Reading a minibinder's interface with a Rhizoctonia solani lectin domain

A phenylalanine sits in a loop of the target, at a site otherwise rich in serine, asparagine and aspartate. The target is a ricin B lectin domain-containing protein from Rhizoctonia solani, possibly a single domain of it, and the binder is a 63-residue miniprotein with two helices. Nothing here rests on measurement: every structure and every effect is a computed prediction.

Target sequence: MSISDGIYRIFNVGNEKYRLAFYDSDTVKANDSSNVKVEIKNVTSGQQIRFNDSGVNPSTSDWFGYNTNLKPNNRVIQRTNKQGLTGDNLLWAITSAGPEQYSIKVWNGDAAWTLPSNPGNPTDINLEPSGGKPEQLWKIEKA

Starting binder sequence: GAPDKEFTPEQQRQFEALEAQLFKAFKLRDKNEGNPVLAAFFEAQAEMLKAMQETLAKIRDSQ

A model of the two together, with the target as the first chain:
């Protein structure tokens, strides 16, 4: 079952007060207060995700991605156009893990969106090997 | 570390309103990248809005 195209809010299951947050940053953040929305779009191979600009539809925000040239390649990136990221580096695999619960992984790998276990406020979202732990599960609800 | 306290419903509403304005200010800055004076104006707006969000969080944490 793939998630449908639409506008959503994303919350961490392992630490339920944390949700995606917009900052003027190269990386996507989470904090304990945001109510920001994202657009999720199914494409031929996987999904694309970006912030949904307030009052703009479709969004003009960059699609989220990951940079395989970095070592460790371990953060969700929002300024993907600036980094020249294309192709599979803008693709995610969103997989159901229960009612409204999902894993979000890089398209061609095992790295999953992971909230750090002692998160700052705000925090980056890590890309770590998938292990099914609650910090790697996300509630994705229609906004 | 992460605060133990939560925003009141009114504080949450205020934080979200500031967040929406902050998002818009950054988008307007980016839209006007070819006009340094206007881009700087929106950057300054964004910095003020961010400071207001931080102040609201400090008020929450001091209650």
């Amino acid at each position: 079952m793939s998630i449908s195209d639409g506008i959503y809010r994303i919350f961490n299951v392992g630490n339920e007060k944390y949700r995606l947050a917009f900052y003027d940053s190269d990386t996507v953040k989470a904090n304990d207060s945001s109510n920001v929305k994202v657009e999720i779009k199914n494409v031929t191979s996987g999904q694309q995700i970006r912030f949904n600009d307030s009052g703009v539809n479709p969004s003009t925000s960059d699609w989220f991605g990951y940079n395989t040239n970095l070592k460790p390649n371990n953060r969700v990136i929002q300024r993907t156009n600036k980094q020249g990221l294309t192709g599979d580096n803008l693709l995610w695999a969103i997989t159901s893990a229960g009612p409204e619960q999902y894993s979000i992984k890089v398209w061609n790998g095992d790295a999953a969106w992971t909230l750090p276990s002692n998160p700052g406020n705000p925090t980056d979202i890590n890309l770590e090997p998938s292990g099914g732990k609650p910090e790697q599960l996300w509630k994705i609800e229609k906004a | 570390g992460a605060p133990d306290k939560e925003f009141t419903p009114e504080q949450q509403r205020q934080f979200e309103a500031l967040e929406a304005q902050l998002f818009k200010a950054f988008k307007l800055r980016d839209k006007n990248e070819g006009n340094p004076v206007l881009a700087a104006f929106f950057e300054a707006q964004a910095e003020m809005l961010k400071a207001m969000q931080e102040t609201l969080a400090k008020i929450r944490d001091s209650q």

Each variant makes one substitution in the working design, meaning the best binder so far, and is compared with it.

1. What does R60E do to the binder's second helix, where it turns a positive charge negative? Computed binding goes down. Arg60 forms a salt bridge with the target's Asp32, whereas the variant cannot be placed on the target with confidence. Glutamate probably replaces that attraction with repulsion, and the starting binder remains the working design.

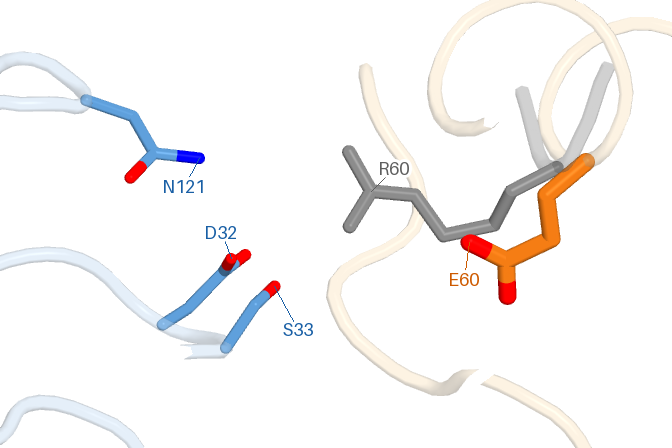
R60E laid onto the earlier pose near target Asp32, Ser33 and Asn121, with the old side chain gray, the new one orange and target residues blue. Throughout, dashed lines are the polar contacts of just the one model drawn; some don't hold up in repeat predictions, and the text doesn't count them.

2. How does the opposite reversal, E16K in the first helix, fare? The variant is predicted to bind more weakly. The binder's Glu16 rests against the target's Asn35, and with lysine there is no reliable pose to inspect. A long, positive side chain may fit poorly beside this amide, though the contacts cannot separate length from charge.

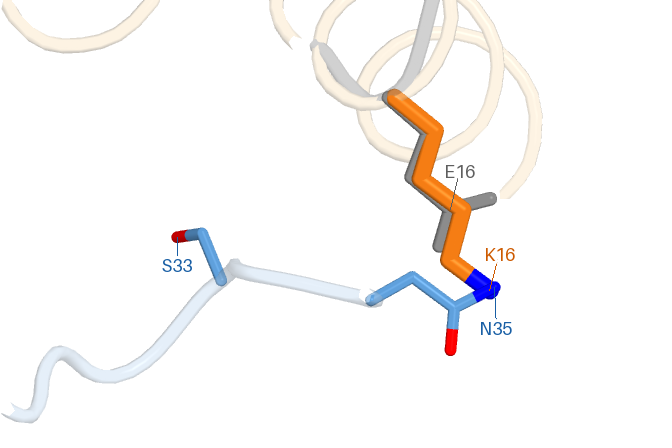
E16K superimposed on the earlier pose, with target Ser33 and Asn35.

3. Can a neutral aromatic residue serve in the second helix, as in R60Y? This variant underperforms in silico, and its position on the target is uncertain. Tyrosine can donate a hydrogen bond but cannot reproduce the salt bridge from Arg60 to the target's Asp32. Together with R60E, this suggests that positive charge is useful here.

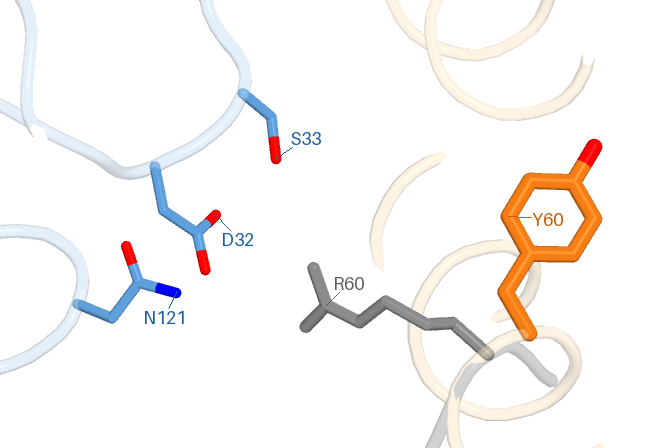
R60Y overlaid on the earlier pose beside target Asp32, Ser33 and Asn121.

4. What follows when F26V trades a ring in the first helix for a small branched side chain? Computed binding goes up. Val26 lies against the target's Phe22 and Asp24, just as Phe26 does, so the partners alone do not explain the gain. Valine may supply a nonpolar surface with less crowding. F26V enters the working design.

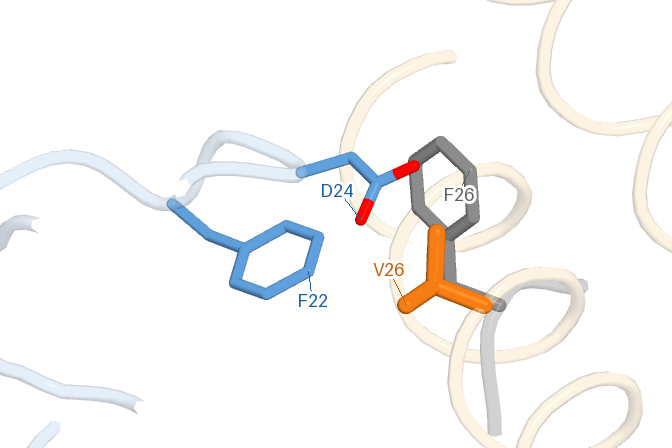
F26V beside target Phe22 and Asp24.

5. Nearly a helical turn away, how does another ring respond to replacement in F23K? The substitution is predicted to weaken binding greatly. The binder's Phe23 nestles against the target's Phe22, Phe51, Asn52 and Asp53, while the lysine variant yields no trustworthy pose. A flexible, charged chain is probably a poor substitute for a flat ring among aromatic neighbors, even with an aspartate nearby.

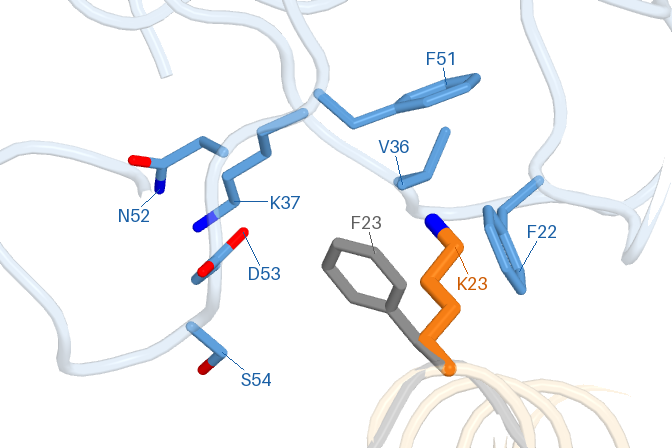
K23 of the F23K variant laid onto the earlier pose, among target residues including Phe22, Phe51, Asn52 and Asp53.

6. Does it matter if E16D shortens a side chain by one carbon and keeps its charge? The variant is predicted to bind much more tightly. Like Glu16, Asp16 touches the target's Asn35, but it also forms a hydrogen bond with it, perhaps because the shorter chain positions its carboxylate better. Elsewhere, binder Phe15 reaches target Ser34, binder Lys50 meets target Tyr23, and binder Arg60 recovers its salt bridge to target Asp32, absent from the preceding model. Binder Phe23 loses contact with target Asn52. E16D is carried forward.

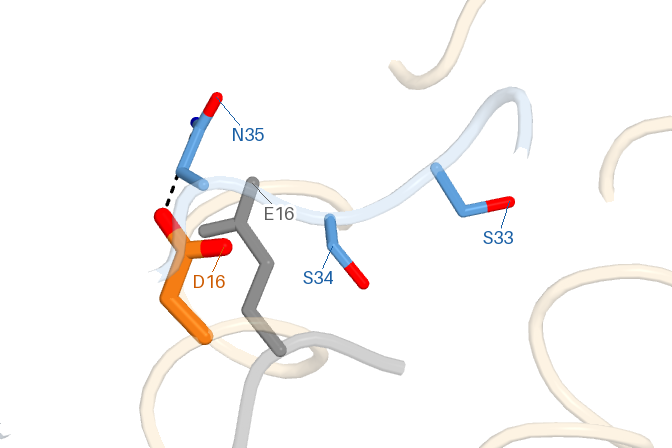
E16D with target Ser33, Ser34 and Asn35.

7. What about P3S, out in the binder's N-terminal loop? It outperforms the working design in silico. Pro3 has no lasting contact, but Ser3 makes backbone hydrogen bonds with the target's Lys17 and Asp32. Binder Gly1 now pairs backbone to backbone with target Pro119, while binder Ala2 leans on target Lys17 and forms a backbone hydrogen bond with target Tyr18. Removing proline's ring plausibly lets the loop settle onto the surface. P3S joins the working design.

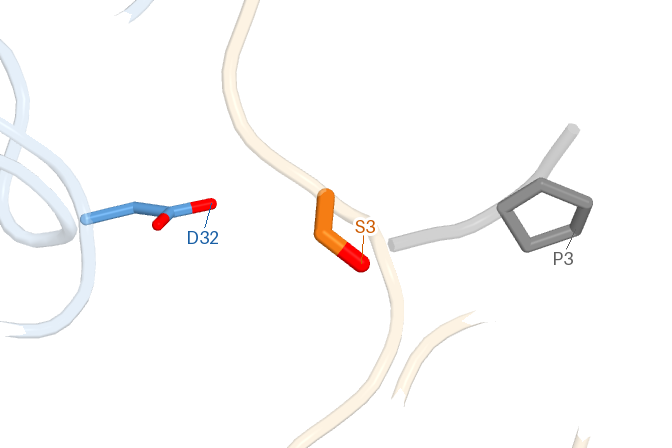
P3S near target Asp32, with the old binder laid onto the new pose.

8. How does the first helix take E19V, which exchanges an acid for a hydrocarbon? Computed binding goes down. Glu19 hydrogen bonds to the target's Ser34 and to the backbone of its Phe22, and also lies against Ser34. Val19 keeps no consistent contact, as might be expected of a side chain that is shorter and unable to form hydrogen bonds.

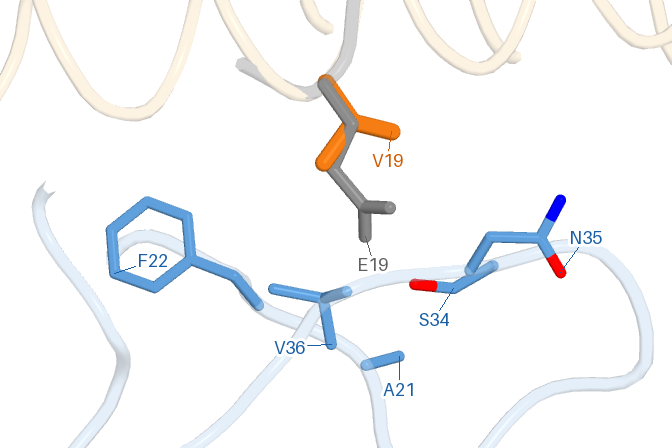
E19V with target Ala21, Phe22, Ser34, Asn35 and Val36.

9. Does reversing a charge in the N-terminal loop with E6R change anything? Predicted binding stays about the same. Glu6 only grazes the target's Lys17, and Arg6 finds no stable partner. The hydrogen bond from binder Gly1 to target Pro119 and the packing of binder Glu19 against target Ser34 both lapse, apparently at little cost. The working design keeps Glu6.

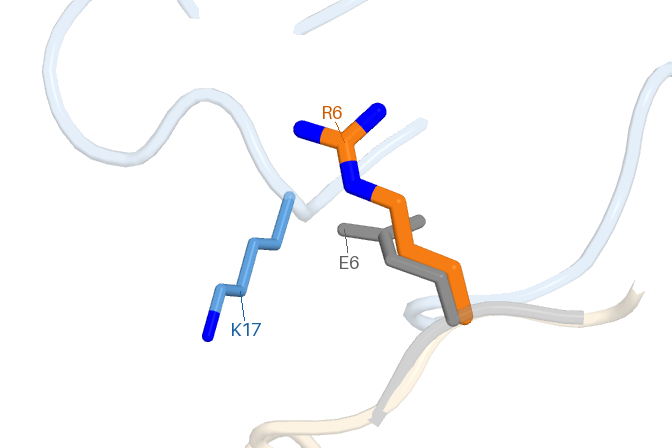
E6R beside target Lys17.

10. What happens when S3Q puts a longer polar side chain in the same loop? The variant is predicted to bind more weakly. Gln3 lacks the backbone hydrogen bonds that Ser3 makes with target Lys17 and Asp32, and binder Gly1 and Ala2 lose the contacts gained with P3S. The absence of proline therefore seems insufficient: serine's small size may also help the loop lie close.

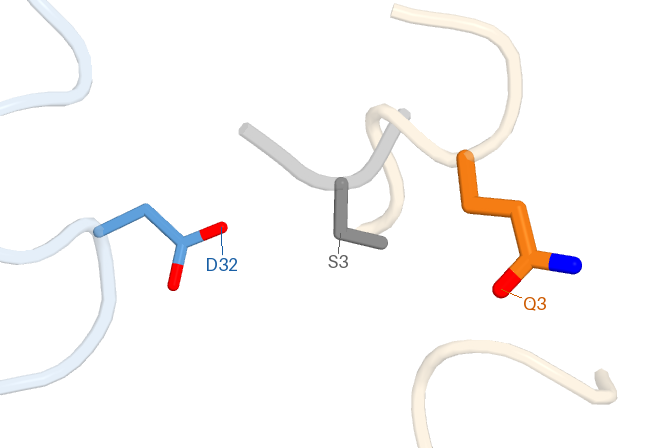
S3Q near target Asp32.

11. Is there any effect from K24F, which adds an aromatic ring to the first helix? Computed binding is essentially unchanged. Lys24 just brushes the target's Ser54, and Phe24 makes no persistent contact. A hydrophobic ring presumably offers little without a surface to cover, and the substitution is not kept.

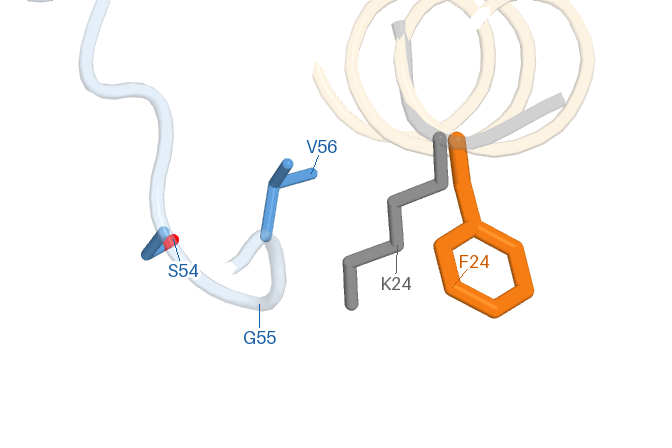
K24F with target Ser54, Gly55 and Val56.

12. Toward the end of the first helix, what comes of the charge reversal R29E? It is predicted to weaken binding. Arg29 forms a salt bridge with the target's Asp24, although it also sits near the target's positive Arg79. Glu29 instead brings a negative charge close to Asp24. Binder Glu19 loses its hydrogen bond to the backbone of target Phe22, while binder Glu43 is no longer close to Asp24. Any relief from the earlier repulsions appears too small to offset the losses.

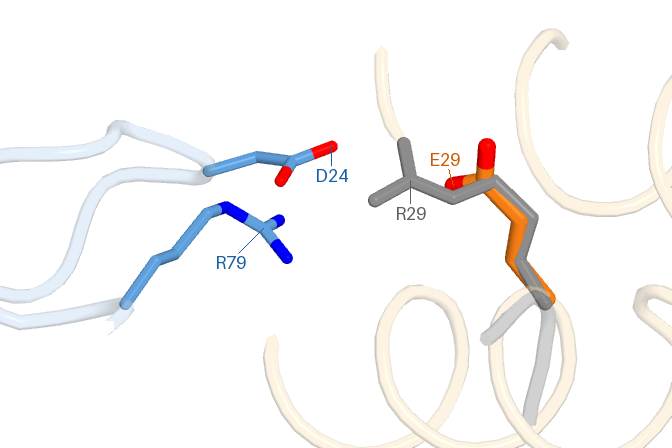
R29E with target Asp24 and Arg79.

13. How does a compact polar side chain compare with valine in V26N? The variant underperforms in silico. Asn26 still touches the target's Phe22 and Asp24, but an amide may be costlier to shield from water against an aromatic ring. Meanwhile, binder Phe23 gains contact with target Val56, and binder Gly1 loses its hydrogen bond to target Pro119.

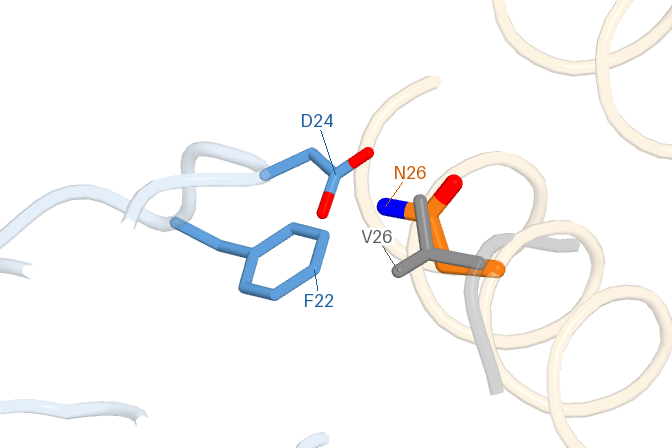
V26N beside target Phe22 and Asp24.

14. Can an uncharged amide stand in for the ring in F23Q? Computed binding drops sharply. The model no longer settles on a dependable pose once the binder's Phe23 is removed from its place against target Phe22, Phe51, Asn52 and Asp53. Since lysine and glutamine both fare so poorly, the missing ring is a likelier cause than the introduction of a charge.

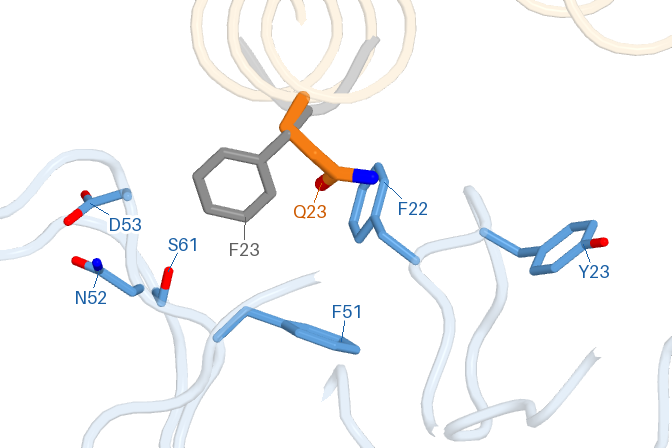
F23Q overlaid on the earlier pose, among target residues including Phe22, Phe51, Asn52 and Asp53.

15. What does a smaller, more polar ring do in F15H, early in the first helix? The variant is predicted to bind more weakly. Phe15 covers the target's Ser33 and Ser34, whereas His15 reaches only Ser33. The binder's Arg60 also loses a hydrogen bond that it makes to Ser33 in the working design. Histidine's polarity may be unwelcome here.

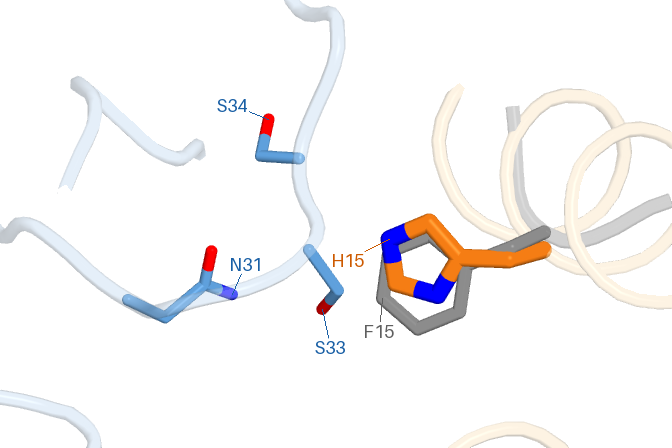
F15H with target Asn31, Ser33 and Ser34.

16. And if the same position takes a branched hydrocarbon, as in F15I? The variant roughly matches the working design in silico. Ile15 gives up the ring's steady contacts with target Ser33 and Ser34, binder Glu19 stops packing against Ser34, and binder Arg60 again loses its hydrogen bond to Ser33. The contacts thus do not explain why isoleucine is tolerated and histidine is not; nonpolar character may matter more. Phe15 stays.

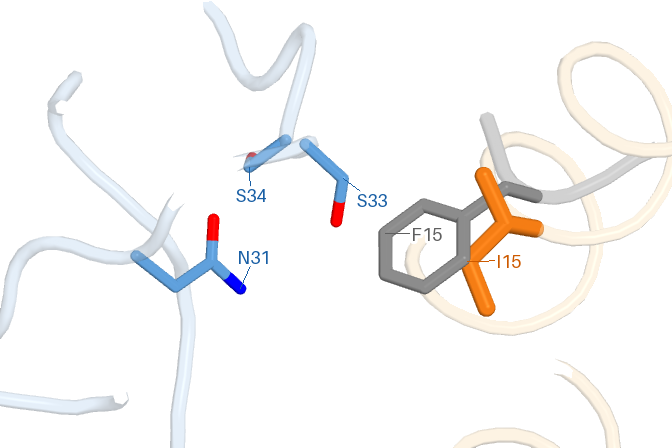
F15I with target Asn31, Ser33 and Ser34.

17. How does histidine do in place of valine, in V26H? Computed binding goes down. His26 retains the contacts with target Phe22 and Asp24, and binder Glu6 gains a salt bridge to target Lys17. However, binder Phe15 leaves target Ser34, and binder Glu19 loses its hydrogen bond to the backbone of target Phe22. With phenylalanine and asparagine also ranking below valine, this position seems to suit a side chain that is both small and nonpolar.

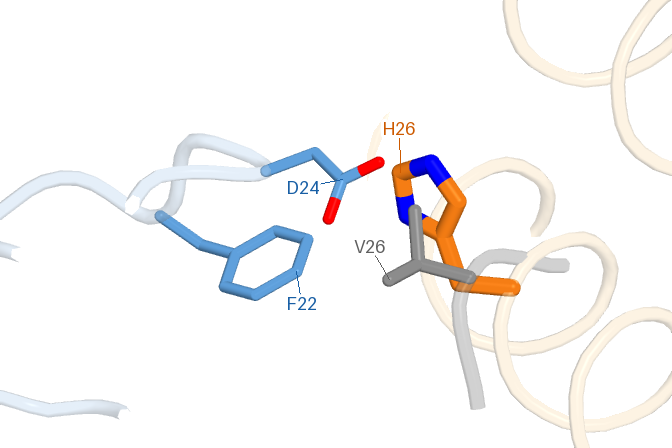
V26H beside target Phe22 and Asp24.

The best design overall carries F26V, E16D and P3S. It is predicted to bind much more tightly than the starting binder, and its interface is modelled with confidence.

Final binder sequence: GASDKEFTPEQQRQFDALEAQLFKAVKLRDKNEGNPVLAAFFEAQAEMLKAMQETLAKIRDSQ

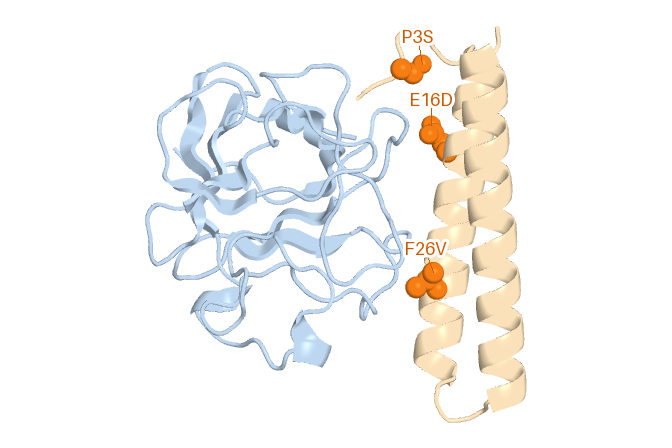
The whole final complex, with the target pale blue, the binder pale orange and the side chains changed by P3S, E16D and F26V as orange spheres.

For this target, the predictions favor a nonpolar patch built around its Phe22. The binder supplies an aromatic Phe23, which also reaches target Phe51, and a compact Val26, with the untested Leu22 alongside.

Around that patch they favor well-placed polar groups on the binder: a short acid at position 16 for target Asn35, glutamate at 19 for target Ser34 and the Phe22 backbone, and arginines at 29 and 60 for target Asp24 and Asp32, respectively. Serine suits binder position 3, where the loop engages through backbone hydrogen bonds, and position 15 accepts either phenylalanine or isoleucine. Binder positions 6 and 24 appear indifferent to the substitutions tried.

Above all, the predictions argue against replacing the binder's Phe23 with a polar or charged chain. They also disfavor bulky or polar residues at binder position 26, lysine at 16, valine at 19, histidine at 15, proline or glutamine at 3, and giving up the arginines that face the target's aspartates.